Side-chain preferences of a minibinder against cobalt-precorrin-8 methylmutase

A helical methionine, flanked by the binder's phenylalanine rings, was the most distinctive residue of this site on bacterial cobalt-precorrin-8 methylmutase. All structures and binding changes here were computed predictions, not laboratory measurements.

Target sequence: MRQITNLGRNIENKSFSIIDEEAGPHSFAQEEWEVVRRIIHATADFDYKNITKIHPQAIDSGIQALKKGCPIVCDVQMILSGLNPERLKVYGCKTYCFISDEDVIENAKRKNSTRAIESIQKANSFNLLNESIIVIGNAPTALLEIEKLIRQEGIKPALIVGVPVGFVSAKESKESILKLEYYNVTSIPYILTMGRKGGSTIAVAILHALLLLSSKRGER

Starting 64-residue minibinder: GIDYNKLFDKIIKFGEERGILPPNFAKNFREEYVEDGVITEEDFKIFLAFFKILLFEFIYWNFN

Each mutant was built on and compared with the incumbent, the best binder up to that point.

1. Ile46Gln replaced a residue in the binder's third helix that only grazed target Thr201. Predicted binding was essentially unchanged, and the start remained the incumbent. Glutamine formed a hydrogen bond to Thr201, which may have just repaid the cost of taking the amide out of water.

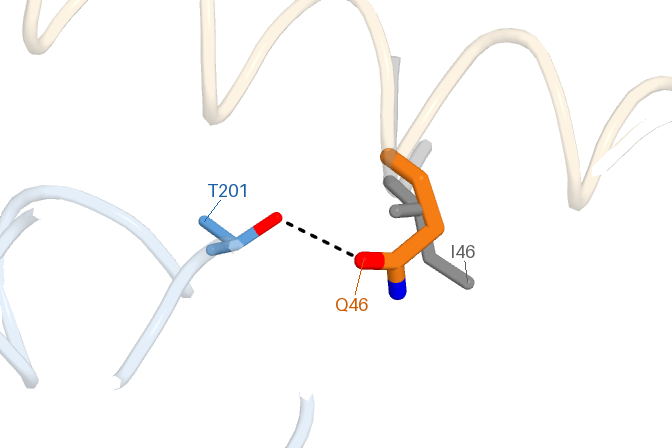
Ile46Gln beside target Thr201, with the old side chain gray, the new one orange and target residues blue. Throughout, dashed lines are the polar contacts of just the one model drawn; the text counts only contacts that most of the models share.

2. Lys10Glu + Asn28His changed a first-helix lysine with no lasting target contact and a second-helix asparagine hydrogen-bonded to target Ser81. The calculation was indifferent, and neither was kept. Glu10 found no steady partner, while His28 preserved the bond and leaned on target Gln77 and Met78 without evident benefit.

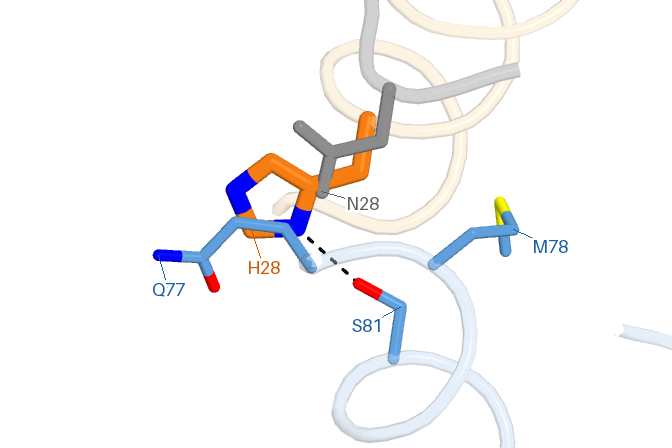
Asn28His with target Gln77, Met78 and Ser81.

3. Leu54Pro altered a third-helix residue resting against target Gly82. It was predicted to weaken binding greatly and was discarded. No reliable bound arrangement emerged, probably because proline, lacking a backbone amide hydrogen, disrupted a helix that supplied much of the interface.

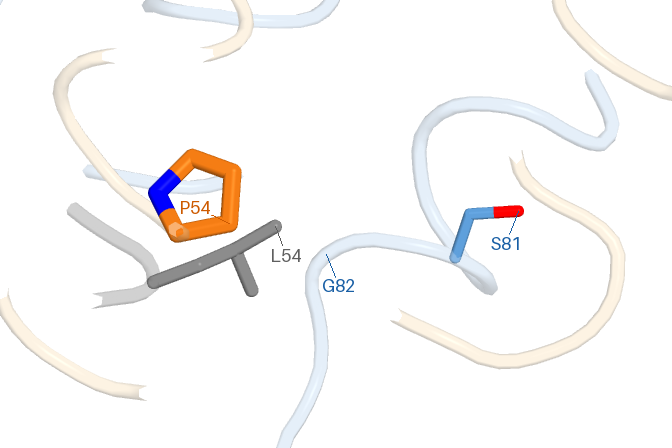
Leu54Pro with target Ser81 and Gly82.

4. Ile53Asn + Leu54Asn made two third-helix residues polar: Ile53 had touched target Ala42, Thr201, Ala205 and His208, and Leu54 target Gly82. The predicted effect was neutral, so the incumbent stayed. Asn53 hydrogen-bonded to the Thr201 backbone, Asn54 still met Gly82, and binder Glu57 gained a salt bridge to target Arg87. These polar interactions may have offset the lost hydrophobic contact.

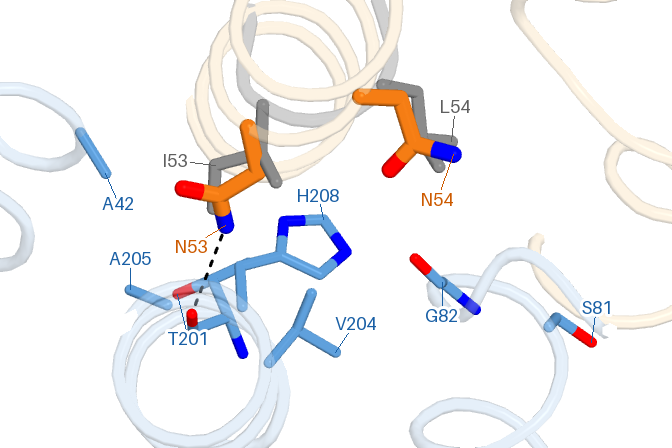
Ile53Asn + Leu54Asn with target Ala42, Gly82, Thr201, Ala205 and His208.

5. Phe63Leu changed a residue in the binder's terminal loop that lay against target Thr5. Modelled binding hardly moved, and the mutant was set aside. Leucine merely brushed Thr5, suggesting that the ring's contact contributed little.

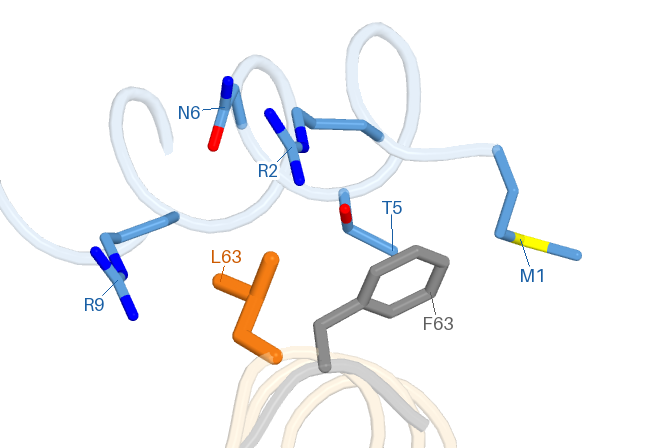
Phe63Leu with target Met1, Thr5 and Arg9.

6. Phe56Tyr added a hydroxyl to a third-helix ring that contacted target Glu12 and His41. The calculation placed it level with the incumbent, which stayed. Tyrosine held no consistent target contact, so the original contacts were perhaps dispensable.

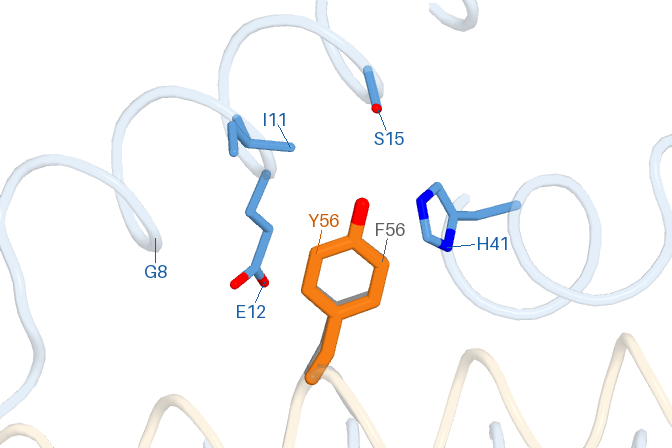
Phe56Tyr with target Ile11, Glu12 and His41.

7. Phe25Gly removed a second-helix ring that sat against target Met78. The mutant was far less likely to bind, by the model, and was dropped. It could not be placed confidently on the target. Glycine probably both uncovered the methionine and loosened the binder's helix.

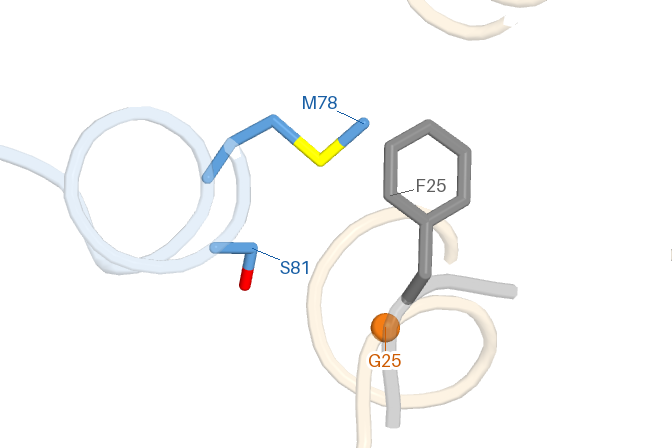
Phe25Gly with target Met78 and Ser81.

8. Pro22Gln changed a residue in the loop before the second helix, where proline touched target Ser81. It was predicted to strengthen binding greatly, and this mutant became the incumbent. Glutamine hydrogen-bonded to the backbone of target Leu80, Ser81 and Leu83 and rested against Pro85, while binder Asn28 and Tyr33 gained contact with target Met78. The amide likely satisfied backbone groups exposed at the end of a target helix, which proline's side chain could not do.

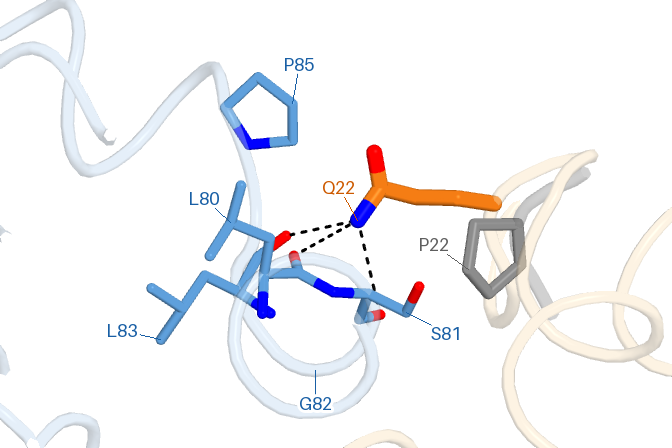
Pro22Gln with target Leu80, Ser81, Leu83 and Pro85.

9. Tyr33Ile + Glu57His replaced a second-helix tyrosine on target Met78 and a third-helix glutamate that hydrogen-bonded to target Asn84, touched His208 and formed a salt bridge with Arg87. Predicted binding stayed about level, and the pair was not kept. Ile33 retained the Met78 contact, His57 hydrogen-bonded to His208, and binder Glu32 traded its bond to target Ser200 for bonds to the Gln77 and Met78 backbone. These may have compensated for the missing salt bridge.

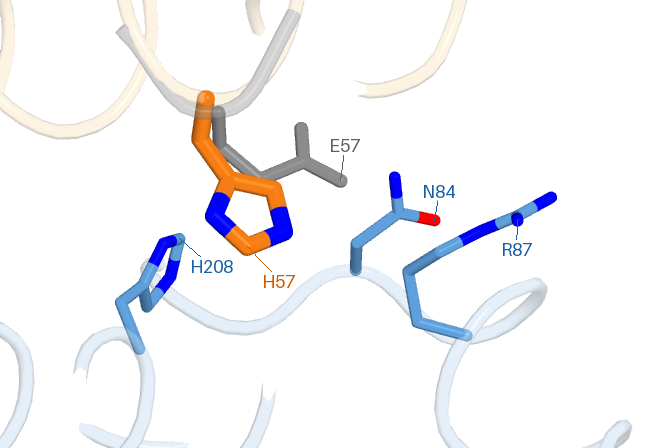
Glu57His with target Asn84, Arg87 and His208.

10. Phe29Tyr + Ala49Ser added hydroxyls to a second-helix ring on target Met78 and a third-helix alanine in faint contact with target Ala42 and Thr201. The predicted effect was negative, and the incumbent stood. Tyr29 still met Met78, Ser49 hydrogen-bonded to the Ala42 backbone, and among other shifts binder Trp61 left target Ser215 and reached Glu86. Partly burying a hydroxyl might have been costly, but neither replacement could be blamed alone.

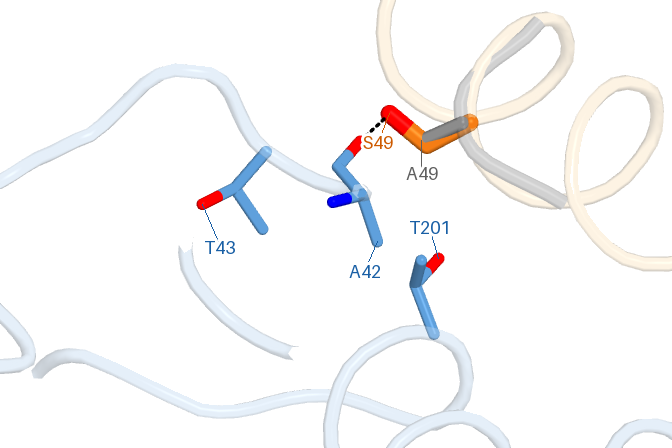
Ala49Ser with target Ala42, Thr43 and Thr201.

11. Asn24Ser shortened a second-helix residue that skimmed target Ser81. It was neither favored nor disfavored by the calculation and was not carried forward. Serine hydrogen-bonded to Ser81, and binder Gln22 settled against the same residue, though competition from water may have limited any gain.

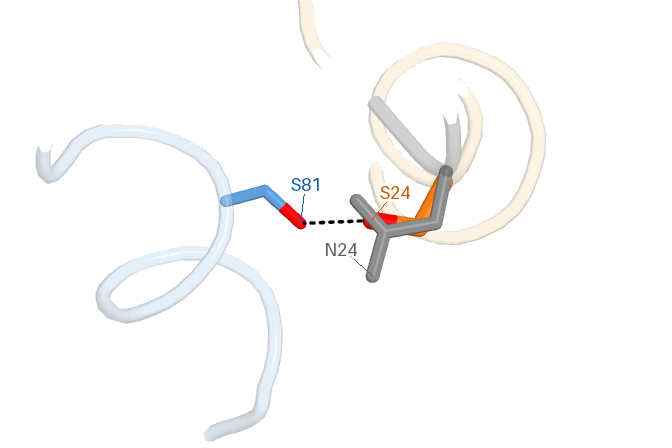
Asn24Ser with target Ser81.

12. Ile53Leu moved the branch point of a third-helix side chain nestled among target Ala42, Val204, Ala205 and His208. The model saw little difference, so isoleucine stayed. Leucine exchanged His208 for target Thr201 and kept the rest, consistent with a tolerant position that had also accepted asparagine.

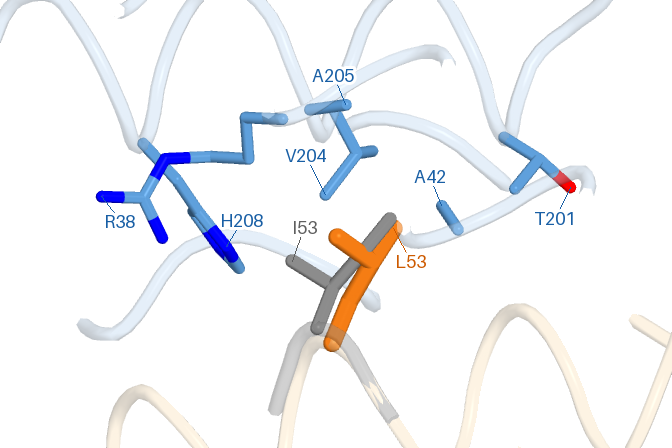
Ile53Leu with target Ala42, Thr201, Val204, Ala205 and His208.

13. Trp61Arg replaced a ring late in the third helix that lay against target Arg87 and Ser215. It was predicted to diminish binding and was rejected. Arginine made only glancing contact with target Asn84, and binder Tyr33 lost touch with target Met78. Losing the aromatic surface and bringing a positive charge near Arg87 were both plausible causes.

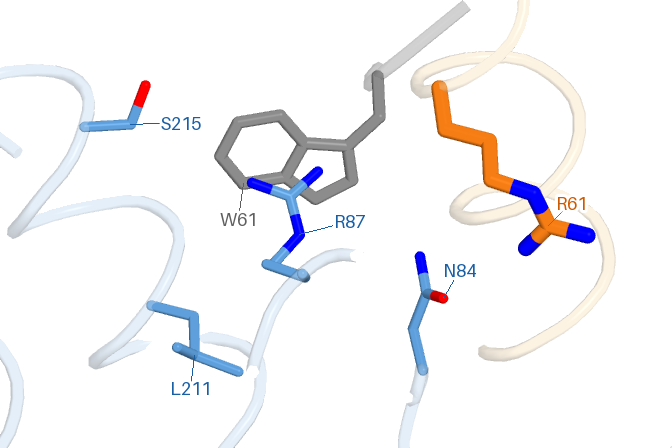
Trp61Arg with target Asn84, Arg87 and Ser215.

14. Asn28Asp + Trp61Tyr changed the asparagine that touched target Gln77 and Met78 and hydrogen-bonded to Ser81, along with the tryptophan on target Arg87 and Ser215. The pair was favored by the calculation and joined Gln22 in the incumbent. Asp28 kept those contacts and fitted more closely against Ser81, Tyr61 stayed on Arg87, and binder Glu57 also pressed against that arginine. A charged hydrogen-bond acceptor or a smaller ring could have helped, but their effects were not separated.

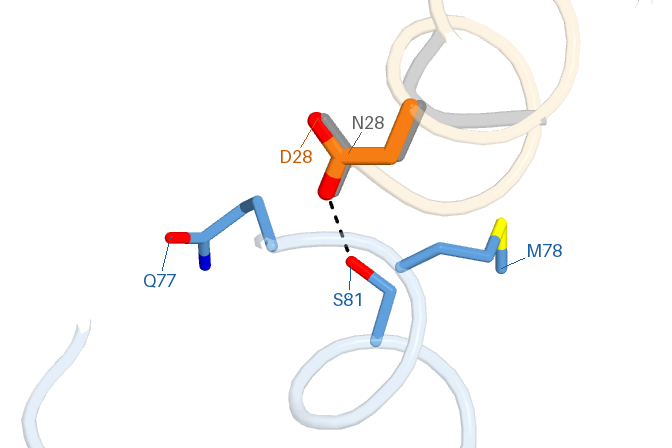
Asn28Asp with target Gln77, Met78 and Ser81.

15. Glu57Asp + Ile59Asn altered two third-helix residues, the glutamate engaging target Asn84, Arg87 and His208 and an isoleucine lightly touching target Ile4, Thr5 and Gly8. Together they were predicted to boost binding, and both entered the incumbent. Asp57 kept the Asn84 hydrogen bond and Arg87 salt bridge, while Asn59 only brushed target Thr5, Arg9 and Glu12. Binder Phe56 left target His41 and gained Phe16 and Arg38. The shorter acid may have been easier to hold in place, though the benefit could equally have come from Asn59 or the shifted ring.

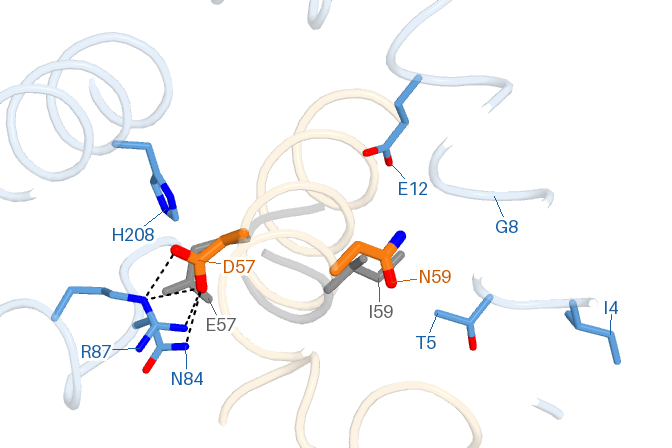
Glu57Asp + Ile59Asn with target Thr5, Glu12, Asn84, Arg87 and His208.

16. Tyr33Leu + Tyr60Ile replaced rings in the second and third helices that touched target Met78 and Leu212, respectively. Predicted binding was much the same, and the incumbent held. Both contacts survived, and Ile60 added contact with target Gly8 and a backbone-to-backbone hydrogen bond with Thr5. Binder Glu32 switched its bond from target Ser200 to the Gln77 backbone, while binder Gln22 lost its bond to target Ser81 and binder Phe63 left Thr5. Gains and losses apparently cancelled.

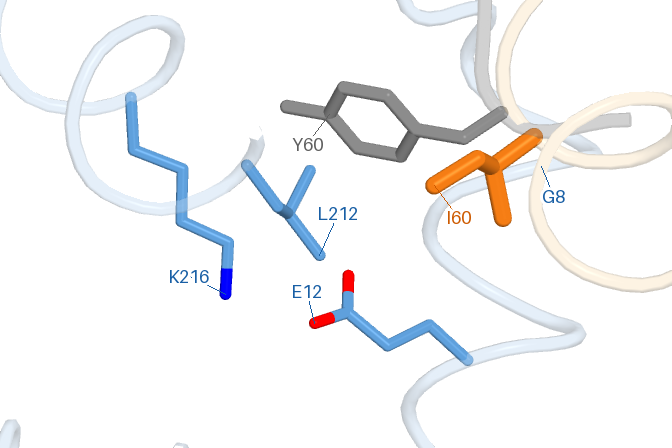
Tyr60Ile with target Gly8, Glu12, Leu212 and Lys216.

The best design overall was mutant 15, carrying Pro22Gln + Asn28Asp + Glu57Asp + Ile59Asn + Trp61Tyr. Its interface was modelled with confidence, and it was predicted to bind far better than the start.

Final sequence: GIDYNKLFDKIIKFGEERGILQPNFAKDFREEYVEDGVITEEDFKIFLAFFKILLFDFNYYNFN

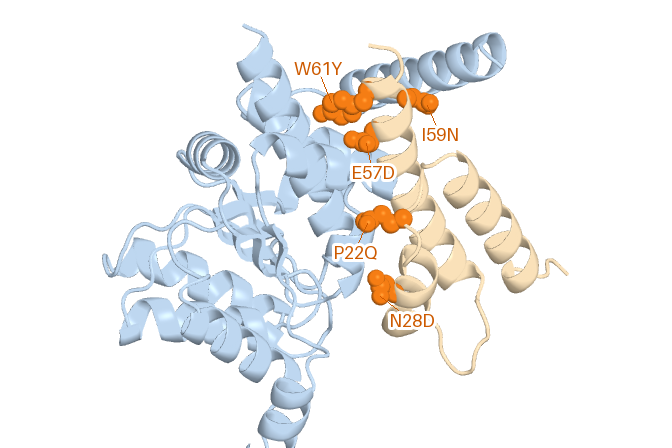
The final complex, with the target pale blue, the binder pale orange and side chains that differ from the start as orange spheres.

For this target, the predictions favored above all a glutamine at binder position 22, bonding to the target backbone at Leu80, Ser81 and Leu83. They also favored hydrophobic cover for target Met78 from binder Phe25 and Phe29, with either a ring or an aliphatic chain at 33. The preferred combination placed binder Asp28 at target Ser81, binder Asp57 and Tyr61 at target Arg87, and asparagine at 59, although these arrived in pairs. Binder Phe50 and Lys52 also lined the interface but were never varied, while positions 24, 46, 53, 56, 60 and 63 tolerated the replacements tried. The choices to avoid in the binder, by the model, were glycine at 25, proline at 54, arginine at 61, and Tyr29 combined with Ser49.